Scientist: The target is a DUF4258 domain-containing protein from Eubacteriales, and the binder is an antibody Fv. Numbering runs sequentially along each chain.
Target sequence: MNTDPQTENSMEEDKEAKPEIAVTDHAYMRIKKRMGLSREAAVRMAEKAFDGGISHSETSGRLAKYIARKSLEYKKSGTRIVIYGEMVYCFCGARSTGRGGPSGILVTVWYIPNNLKKNVLGLQKRKSSNLNRIS
Starting heavy and light chains: VH: QVQLVQSGAEVRKPGASVKVSCKASGDILTFFMISWVRQAPGQGLEWMGGIFHMYDIINYAQAFQGRVTITANESTSTAYMELSSLRSEDTAIYYCARYPRDPSDKSYWGAGTLVTVSS VL: DIQMTQSPSTLSASIGDRVTITCRASEGIDDFLAWYQQKPGKAPKLLIYKASTLYSGAPSRFSGSGSGTDFTLTISSLQPDDFATYYCQQMGIQPSTFGGGTKLEIK

Computed backbone of the complex, before any changes:
């Protein structure tokens, strides 16, 4: 008489059902060329950016215009541009490949323009402070 | 703009540990990778390890695995390198450095920290 | 770890000479190779980045070439300021590694 009670699947598996982020060969090679990092490290970078990156809706002024312009260059099938650290990340969504596909695919990265780094720094600090408020 | 300021010279006995600091000013440490490179008197450059704090990436050279610990403190924009079980051959100048990311970027090196291990 | 074999370890040359220094990587590192100049008591100075890109402010008499495993630093016409020790560093795969160095001495 041992029907498995509902395993913690719905509770613990929700916690462990993190978005799976894939990195294209192109994006990996750009990270490697710039930083000398492994593919595993590139995936970690993409995951951090996907989870905590500055989205277009969080930007204003010159930075928002820049992101809008870049979005037009890559605007296909659900492209998402985020800023994390000194880099800009361009993700596209997985096609409807079923429930097992990656949540996002990092297509390319590039360094934020020097004249916008100050704007990014300010937003990065604000975003970190808001997250700390919640915890 | 970016400047890497290292802690002062240290003297230690064999078997002790030493912790050298590297403060990144003018920018935030978390935005770039900091590497540690040492040079014993009359010898070549030796890469020890590096940290990219924003991404939780830490790498060590095989020769130092198990003896070196590299950490960072985001609030003070400071990286640290701790070397344990010191020997006389660990006497060296210890540098922190940041690689350029592209041709428009700059190479930054700290001035170095002399660590002397003597009995 | 990738091993970098740099040669020669010591090189004697005269002002005006064309000088070449080589590095060989134990595995392919594409073009992820840097060259540094170091003078006594000073931190290294970057000369060449990505095998062949001259770092801003480095004298144009320095050039780099190579890809894969074999790399060369060339000084086209040696100047008095060029007597120093030179190092290569691979930056393509962590952990990074340096070559053993080449001390360039006046003949």
């Amino acid at each position: 008489m041992n029907t498995d009670p509902q395993t913690e699947n719905s509770m613990e598996e929700d916690k462990e059902a993190k978005p799976e982020i894939a990195v294209t060969d192109h994006a990996y090679m750009r990270i490697k060329k710039r930083m000398g990092l492994s593919r595993e490290a590139a995936v970690r970078m993409a995951e951090k950016a996907f989870d905590g990156g500055i989205s277009h809706s969080e930007t204003s002024g010159r930075l928002a215009k820049y992101i809008a312009r870049k979005s037009l260059e890559y605007k296909k099938s659900g492209t998402r541009i985020v800023i994390y650290g000194e880099m800009v990340y361009c993700f596209c969504g997985a096609r409807s490949t079923g429930r097992g596909g990656p949540s996002g695919i990092l297509v390319t990265v590039w360094y934020i323009p020097n004249n916008l780094k100050k704007n990014v720094l300010g937003l990065q600090k604000r975003k970190s402070s808001n997250l700390n408020r919640i915890s | 703009q970016v400047q890497l300021v290292q802690s002062g010279a240290e003297v230690r006995k064999p078997g002790a540990s030493v912790k050298v600091s590297c403060k990144a000013s003018g920018d935030i440490l978390t935005f770039f990778m900091i590497s540690w490179v040492r040079q014993a008197p009359g010898q070549g450059l030796e890469w020890m390890g590096g940290i990219f704090h924003m991404y939780d990436i830490i790498n060590y050279a095989q020769a130092f695995q198990g003896r070196v610990t590299i950490t960072a403190n985001e609030s003070t924009s400071t990286a640290y390198m701790e070397l344990s079980s010191l020997r006389s051959e660990d006497t060296a100048i210890y540098y922190c450095a940041r690689y350029p990311r592209d041709p428009s970027d700059k190479s930054y090196w700290g001035a170095g920290t002399l660590v002397t291990v003597s009995s | 770890d990738i091993q970098m074999t740099q040669s020669p370890s010591t090189l004697s040359a005269s002002i005006g000479d064309r000088v070449t220094i080589t590095c060989r990587a134990s595995e392919g590192i594409d073009d992820f190779l840097a060259w540094y100049q170091q003078k006594p008591g000073k931190a290294p100075k970057l000369l060449i980045y990505k095998a062949s890109t001259l770092y801003s402010g480095a004298p144009s008499r320095f050039s780099g070439s190579g890809s894969g495993t074999d790399f060369t630093l060339t000084i086209s016409s040696l100047q008095p300021d060029d007597f120093a020790t030179y190092y290569c560093q691979q930056m393509g795969i962590q952990p990074s590694t340096f070559g053993g160095g080449t001390k360039l001495e006046i003949k």
How does this starting design sit?

Colleague: Heavy-chain CDR-H2 does much of the work. Tyr55 packs on the target's Met45, Lys48 and Tyr84 and hydrogen-bonds to Tyr89, Asp56 forms a salt bridge with Lys48, and Ile57 rests on Leu37 and Ala41. In CDR-H3, Arg101 pairs with the target's Glu86. Light-chain Phe32 lies over Lys32 and Lys33. Structures and outcomes alike are computed, not measured: each effect comes from comparing how a structure prediction model scores the interfaces.

Scientist: The first round pairs two heavy-chain CDR-H2 substitutions, F52W and Y55I. Phe52 packs on the target's Met35, and Tyr55 has the contacts you just listed. Good idea or bad idea for binding?

Colleague: Bad idea; predicted binding drops sharply, and the template stays as it is. The model no longer settles on a trustworthy placement, so there are no new contacts to read. Isoleucine cannot make tyrosine's side-chain hydrogen bond, which may contribute, but the pair can't be separated.

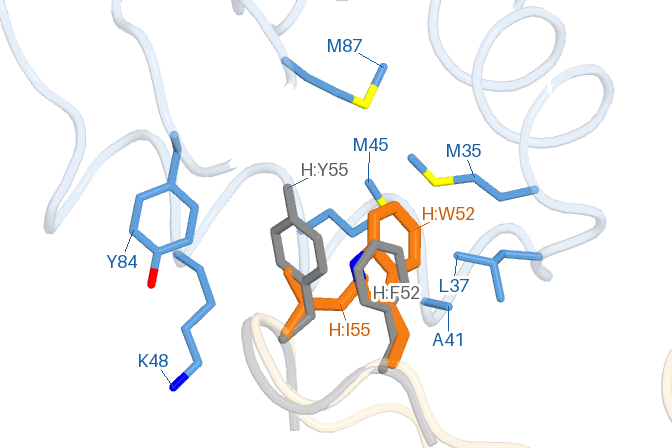
Heavy-chain F52W and Y55I laid onto the earlier design's pose, old side chains gray, new ones orange, and target residues including Met35, Lys48 and Tyr84 blue. These views use one predicted model apiece and draw its polar contacts as dashes; the text goes by what most predictions agree on, which may be fewer bonds.

Scientist: Next, heavy-chain D105P in CDR-H3 with light-chain F32Y in CDR-L1. Asp105 has no steady target contact; Phe32 packs on the target's Lys32 and Lys33. How do you characterise the binding outcome?

Colleague: Improved predicted binding, so both substitutions enter the template. Tyr32 now packs on Lys33 alone, and Pro105 still touches nothing steadily. Heavy-chain Arg101 shifts, giving up Glu86 and Tyr111 for the backbone of Lys33 and the side chains of Arg34 and Met35. The contacts don't show which substitution matters.

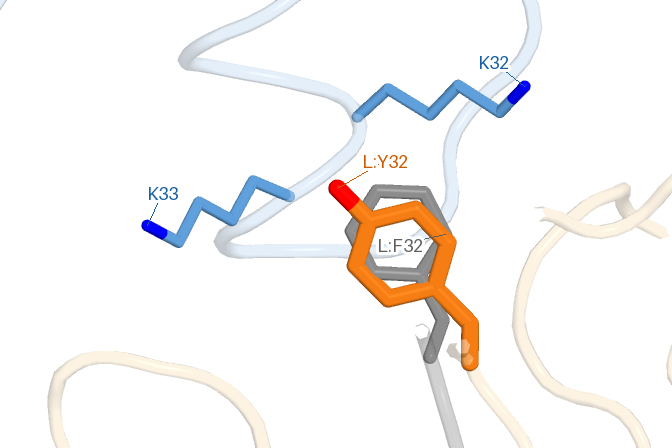
Light-chain F32Y beside the target's Lys32 and Lys33.

Scientist: Now heavy-chain R101V and P103L, both in CDR-H3. Arg101 hydrogen-bonds to the backbone of the target's Lys32 and Lys33 and packs on Arg34 and Met35; Pro103 packs on Tyr111. Does this leave binding unchanged?

Colleague: No, predicted binding goes down, by a large margin, and the template holds. Val101 keeps only Met35, while Leu103 keeps Tyr111 and adds Arg34. A likely factor is that valine's side chain can neither hydrogen-bond nor carry charge, though P103L may share the blame.

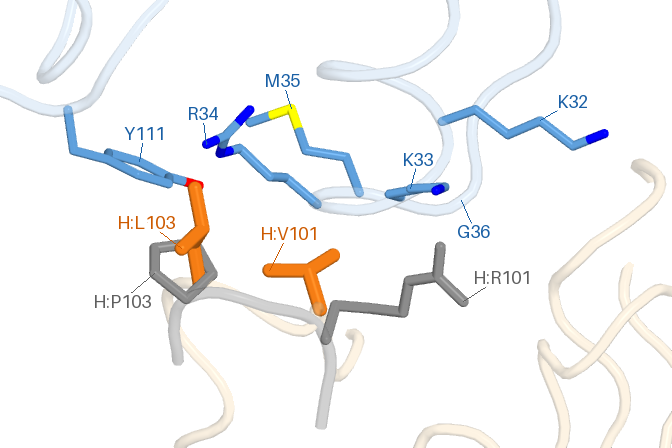
Heavy-chain R101V and P103L near target residues including Lys33, Met35 and Tyr111.

Scientist: Heavy-chain M33Q in CDR-H1 comes with M54L in CDR-H2. Met33 has no steady contact. Met54 packs on the target's Tyr84 and Gly85, and its backbone hydrogen-bonds to Tyr84. Is this variant predicted to be a weaker binder than the template, or a stronger one?

Colleague: Stronger, by the prediction, so both are carried forward. Gln33's side chain hydrogen-bonds to the backbone of the target's Met35, which methionine could not do. Leu54 keeps only its packing on Tyr84, and light-chain Ile93 reaches Leu37. The new hydrogen bond is a plausible reason, but the two substitutions are untested apart.

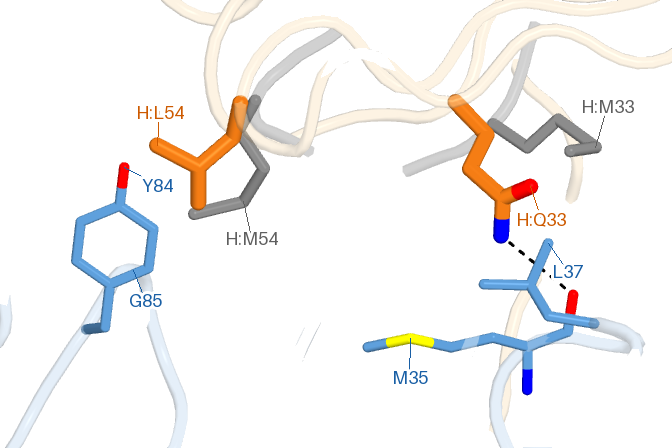
Heavy-chain M33Q and M54L near the target's Met35, Leu37, Tyr84 and Gly85.

Scientist: Take heavy-chain Q33G with light-chain Y32E. Gln33 holds the backbone of the target's Met35, and Tyr32 packs on Lys33. Does the pair improve the affinity of this binder?

Colleague: No, predicted affinity drops, and by a lot; the template stays. Gly33 has no side chain to make that hydrogen bond, a probable part of the loss. Glu32 still packs on Lys33, and neighbouring Asp31 gains a salt bridge to it, yet that doesn't rescue the pair.

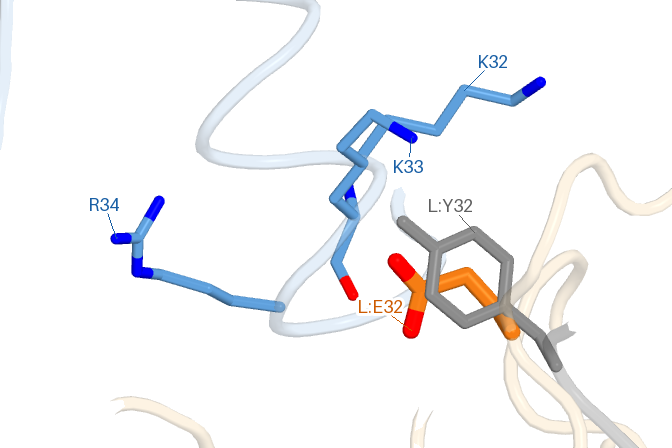
Light-chain Y32E near the target's Lys32, Lys33 and Arg34.

Scientist: Back to CDR-H2, with heavy-chain F52S and Y55D. Phe52 packs on the target's Met35. Tyr55 packs on Met45, Lys48, Tyr84 and Tyr89, its side chain hydrogen-bonds to Tyr89, and its backbone to Arg44. Good or bad for binding?

Colleague: Bad; a large predicted drop, and the template is kept. Again the model gives no dependable placement. Serine and aspartate are both much smaller than the aromatic residues they replace, so lost packing is a reasonable suspicion for the pair.

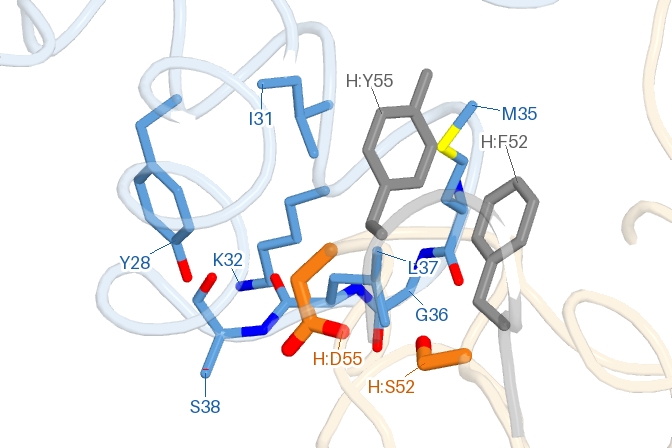
Heavy-chain F52S and Y55D laid onto the earlier design's pose, with target residues including Lys32, Met35 and Leu37.

Scientist: Heavy-chain L54W and R101Y next. Leu54 packs on the target's Tyr84; Arg101, now back on Glu86, forms a salt bridge there and packs on Tyr111. Characterise the outcome.

Colleague: Impaired predicted binding, so neither is adopted. Trp54 touches more, adding Gly85 and Gln124, but Tyr101 packs on Arg34 instead. Tyrosine has no positive charge to offer Glu86, which probably costs more than the tryptophan returns.

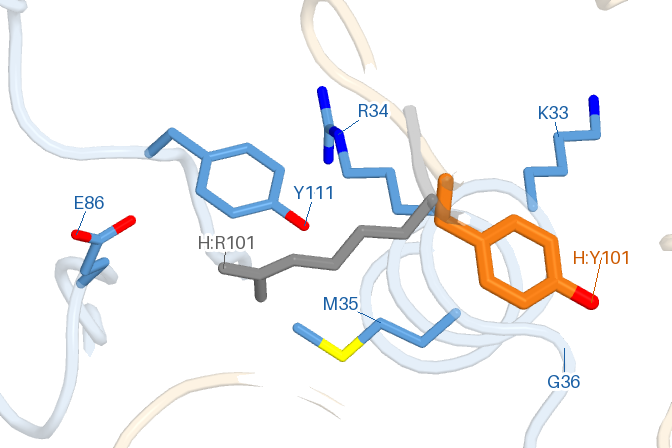
Heavy-chain R101Y near target residues including Arg34, Glu86 and Tyr111.

Scientist: A single substitution now: heavy-chain I57R in CDR-H2. Ile57 packs on the target's Leu37, Ala41 and Arg44. Is binding unchanged?

Colleague: No, it goes down, with a large predicted loss, and Ile57 remains. No reliable pose emerges. The likely problem is a positive charge placed where a greasy side chain sat, with the target's Arg44 close by.

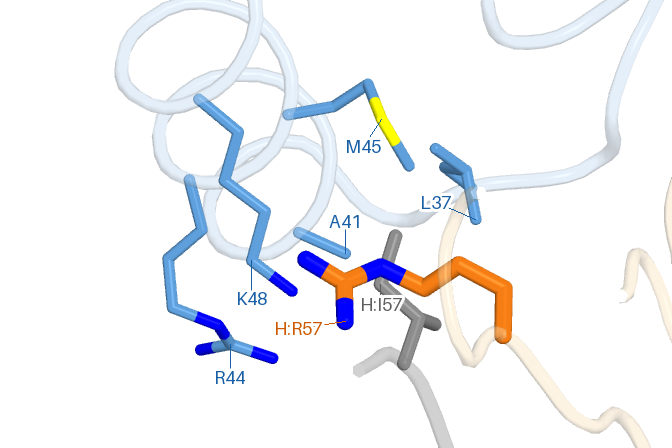
Heavy-chain I57R near the target's Leu37, Ala41, Arg44, Met45 and Lys48.

Scientist: Heavy-chain R101K keeps the charge. Arg101 pairs with the target's Glu86 and packs on Tyr111. Is the prediction weaker than the template, or stronger?

Colleague: Probably neither; the two are predicted to be roughly equal, and the template keeps arginine. Lys101 retains the salt bridge and the packing, though it also sits near Lys117, a like charge. Preserving the positive charge seems to be what counts.

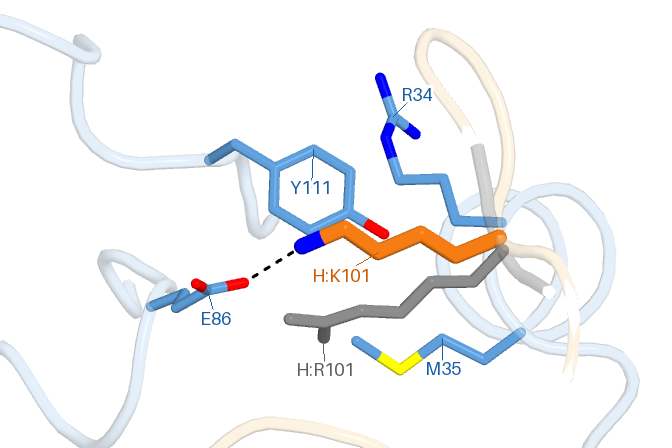
Heavy-chain R101K near the target's Arg34, Met35, Glu86 and Tyr111.

Scientist: Light-chain G92Y, in CDR-L3. Gly92 only grazes the target's Lys32 and Gly36. Does affinity improve?

Colleague: Yes, predicted affinity improves, and Tyr92 joins the template. It hydrogen-bonds to Lys32 and packs along it. Elsewhere, heavy-chain Tyr99 packs on Met35, and light-chain Gln94's side chain hydrogen-bonds to that residue's backbone. An aromatic ring with a hydroxyl plausibly suits a lysine that glycine could hardly engage.

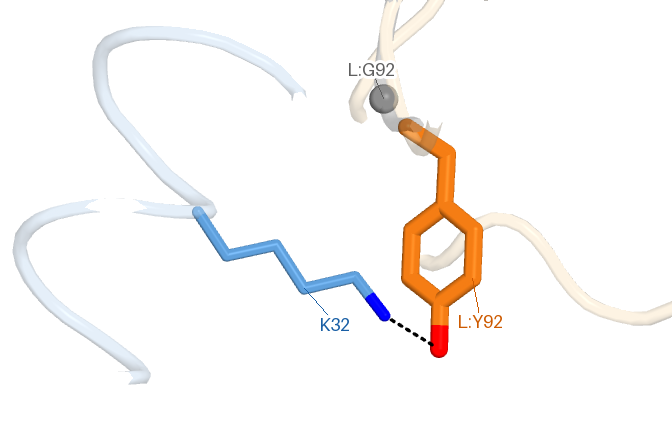
Light-chain G92Y beside the target's Lys32.

Scientist: Heavy-chain D56P, in CDR-H2. Asp56 packs on the target's Lys48 and forms a salt bridge with it. Good idea or bad?

Colleague: Bad; predicted binding falls far, and Asp56 stays. Pro56 makes no steady contact, and Gln33 loses its hydrogen bond to the backbone of Met35. Proline has no charge to answer Lys48, the likeliest reason.

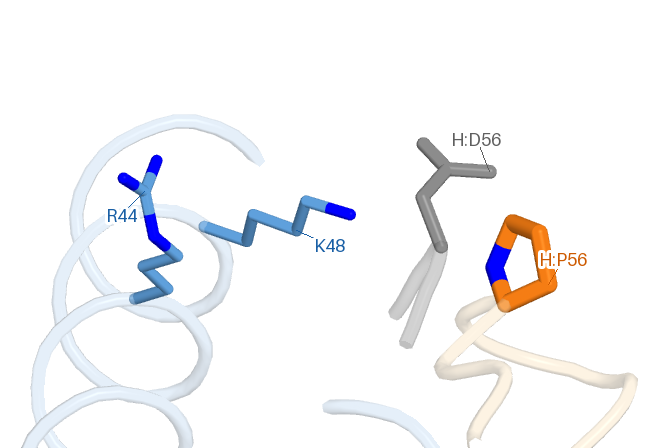
Heavy-chain D56P near the target's Arg44 and Lys48.

Scientist: Heavy-chain F52I, this time alone. Phe52 packs on the target's Met35. What is the outcome?

Colleague: Impaired predicted binding, so phenylalanine stays. Ile52 actually touches both Met35 and Leu37, so its own contacts don't explain the loss. Gln33's hydrogen bond to Met35 and a backbone pairing between Asp102 and the target's Arg34 both disappear; the flat ring may simply fit better.

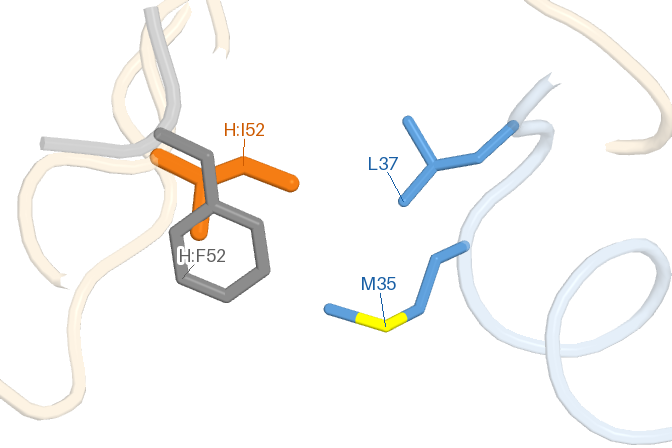
Heavy-chain F52I near the target's Met35 and Leu37.

Scientist: Light-chain Y92R. Tyr92 hydrogen-bonds to and packs on the target's Lys32. Does binding hold?

Colleague: No, it goes down in the prediction, and the template keeps tyrosine. Arg92 still packs on Lys32, but now sets positive charge against positive charge, which likely accounts for some of the loss.

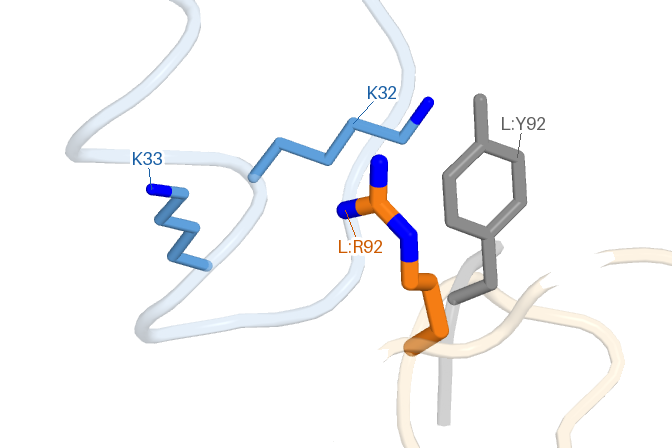
Light-chain Y92R near the target's Lys32 and Lys33.

Scientist: Heavy-chain L54G and I57F together. Leu54 packs on the target's Tyr84, Ile57 on Leu37 and Ala41. Is the pair predicted to be weaker or stronger?

Colleague: Weaker, by a large predicted margin; neither is taken up. Phe57 spreads further, over Arg44, Met45 and Lys48 as well, while Gly54 scarcely reaches Gly85. Glycine's missing side chain is one probable cost, but the pair hides how much Phe57 contributes.

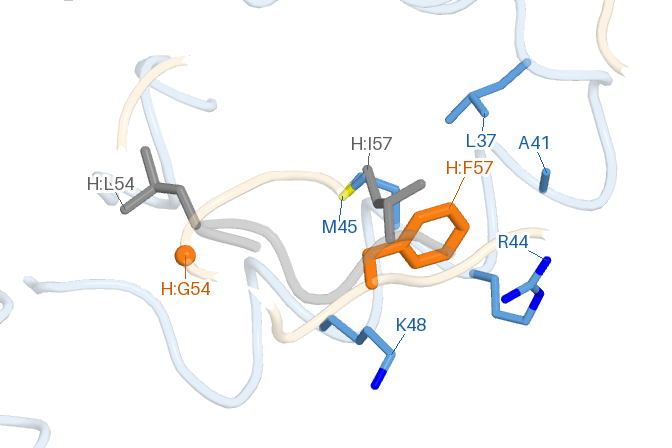
Heavy-chain L54G and I57F with the old binder laid onto the new pose, near target residues including Leu37, Arg44 and Lys48.

Scientist: Heavy-chain Q33N. Gln33's side chain hydrogen-bonds to the backbone of the target's Met35. Does asparagine improve affinity?

Colleague: No, predicted affinity drops, and Gln33 stays. Asn33 makes no steady contact, even though Arg98 gains a salt bridge with Glu86. Asparagine carries the same amide on a shorter side chain, so it probably falls short.

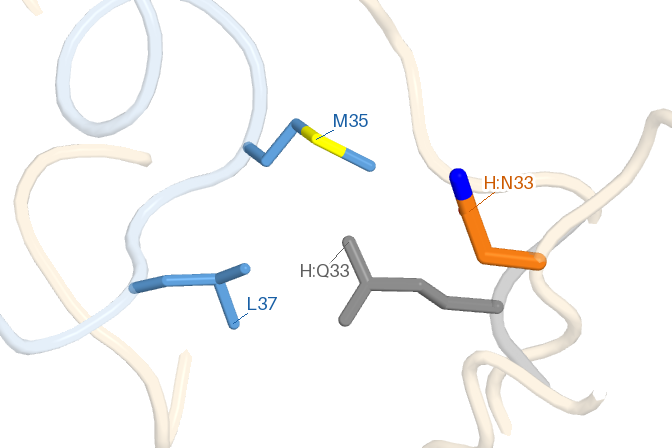
Heavy-chain Q33N near the target's Met35 and Leu37.

Scientist: So which design stands at the end?

Colleague: The template after the light-chain G92Y round, predicted to bind far better than the start. It carries heavy-chain M33Q, M54L and D105P, and light-chain F32Y and G92Y.
Final heavy and light chains: VH: QVQLVQSGAEVRKPGASVKVSCKASGDILTFFQISWVRQAPGQGLEWMGGIFHLYDIINYAQAFQGRVTITANESTSTAYMELSSLRSEDTAIYYCARYPRDPSPKSYWGAGTLVTVSS VL: DIQMTQSPSTLSASIGDRVTITCRASEGIDDYLAWYQQKPGKAPKLLIYKASTLYSGAPSRFSGSGSGTDFTLTISSLQPDDFATYYCQQMYIQPSTFGGGTKLEIK

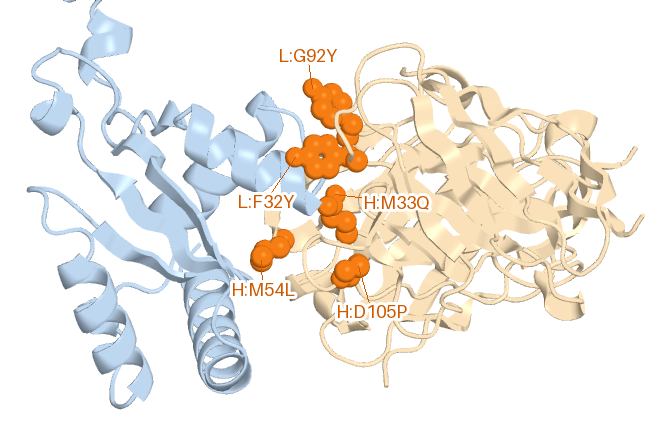
The whole final complex, target pale blue and binder pale orange, with the side chains that differ from the start as orange spheres.

Scientist: What does this target want from a binder?

Colleague: In heavy-chain CDR-H2, the predictions favor Phe52 over Met35, an acid at 56 for Lys48, and a greasy, uncharged residue at 57 against Leu37 and Ala41. Tyr55 looks important, but it only ever changed alongside Phe52. Leu54 is likewise judged only in pairs.

Heavy-chain position 33 favors glutamine, long enough to reach Met35's backbone. Heavy-chain position 101 favors a positive charge for Glu86: lysine matches arginine, while valine and tyrosine lose in pairs.

On the light chain, Tyr92 suits Lys32 better than glycine or arginine does. Tyr32 over Lys33 arrived with D105P, so its own share is unsettled.

What to avoid is extra positive charge facing Lys32 or near Arg44, and side chains too short to reach their partners. Nor is more contact always better: Trp54, Phe57 and Ile52 each touch more of the target, in variants predicted to be weaker.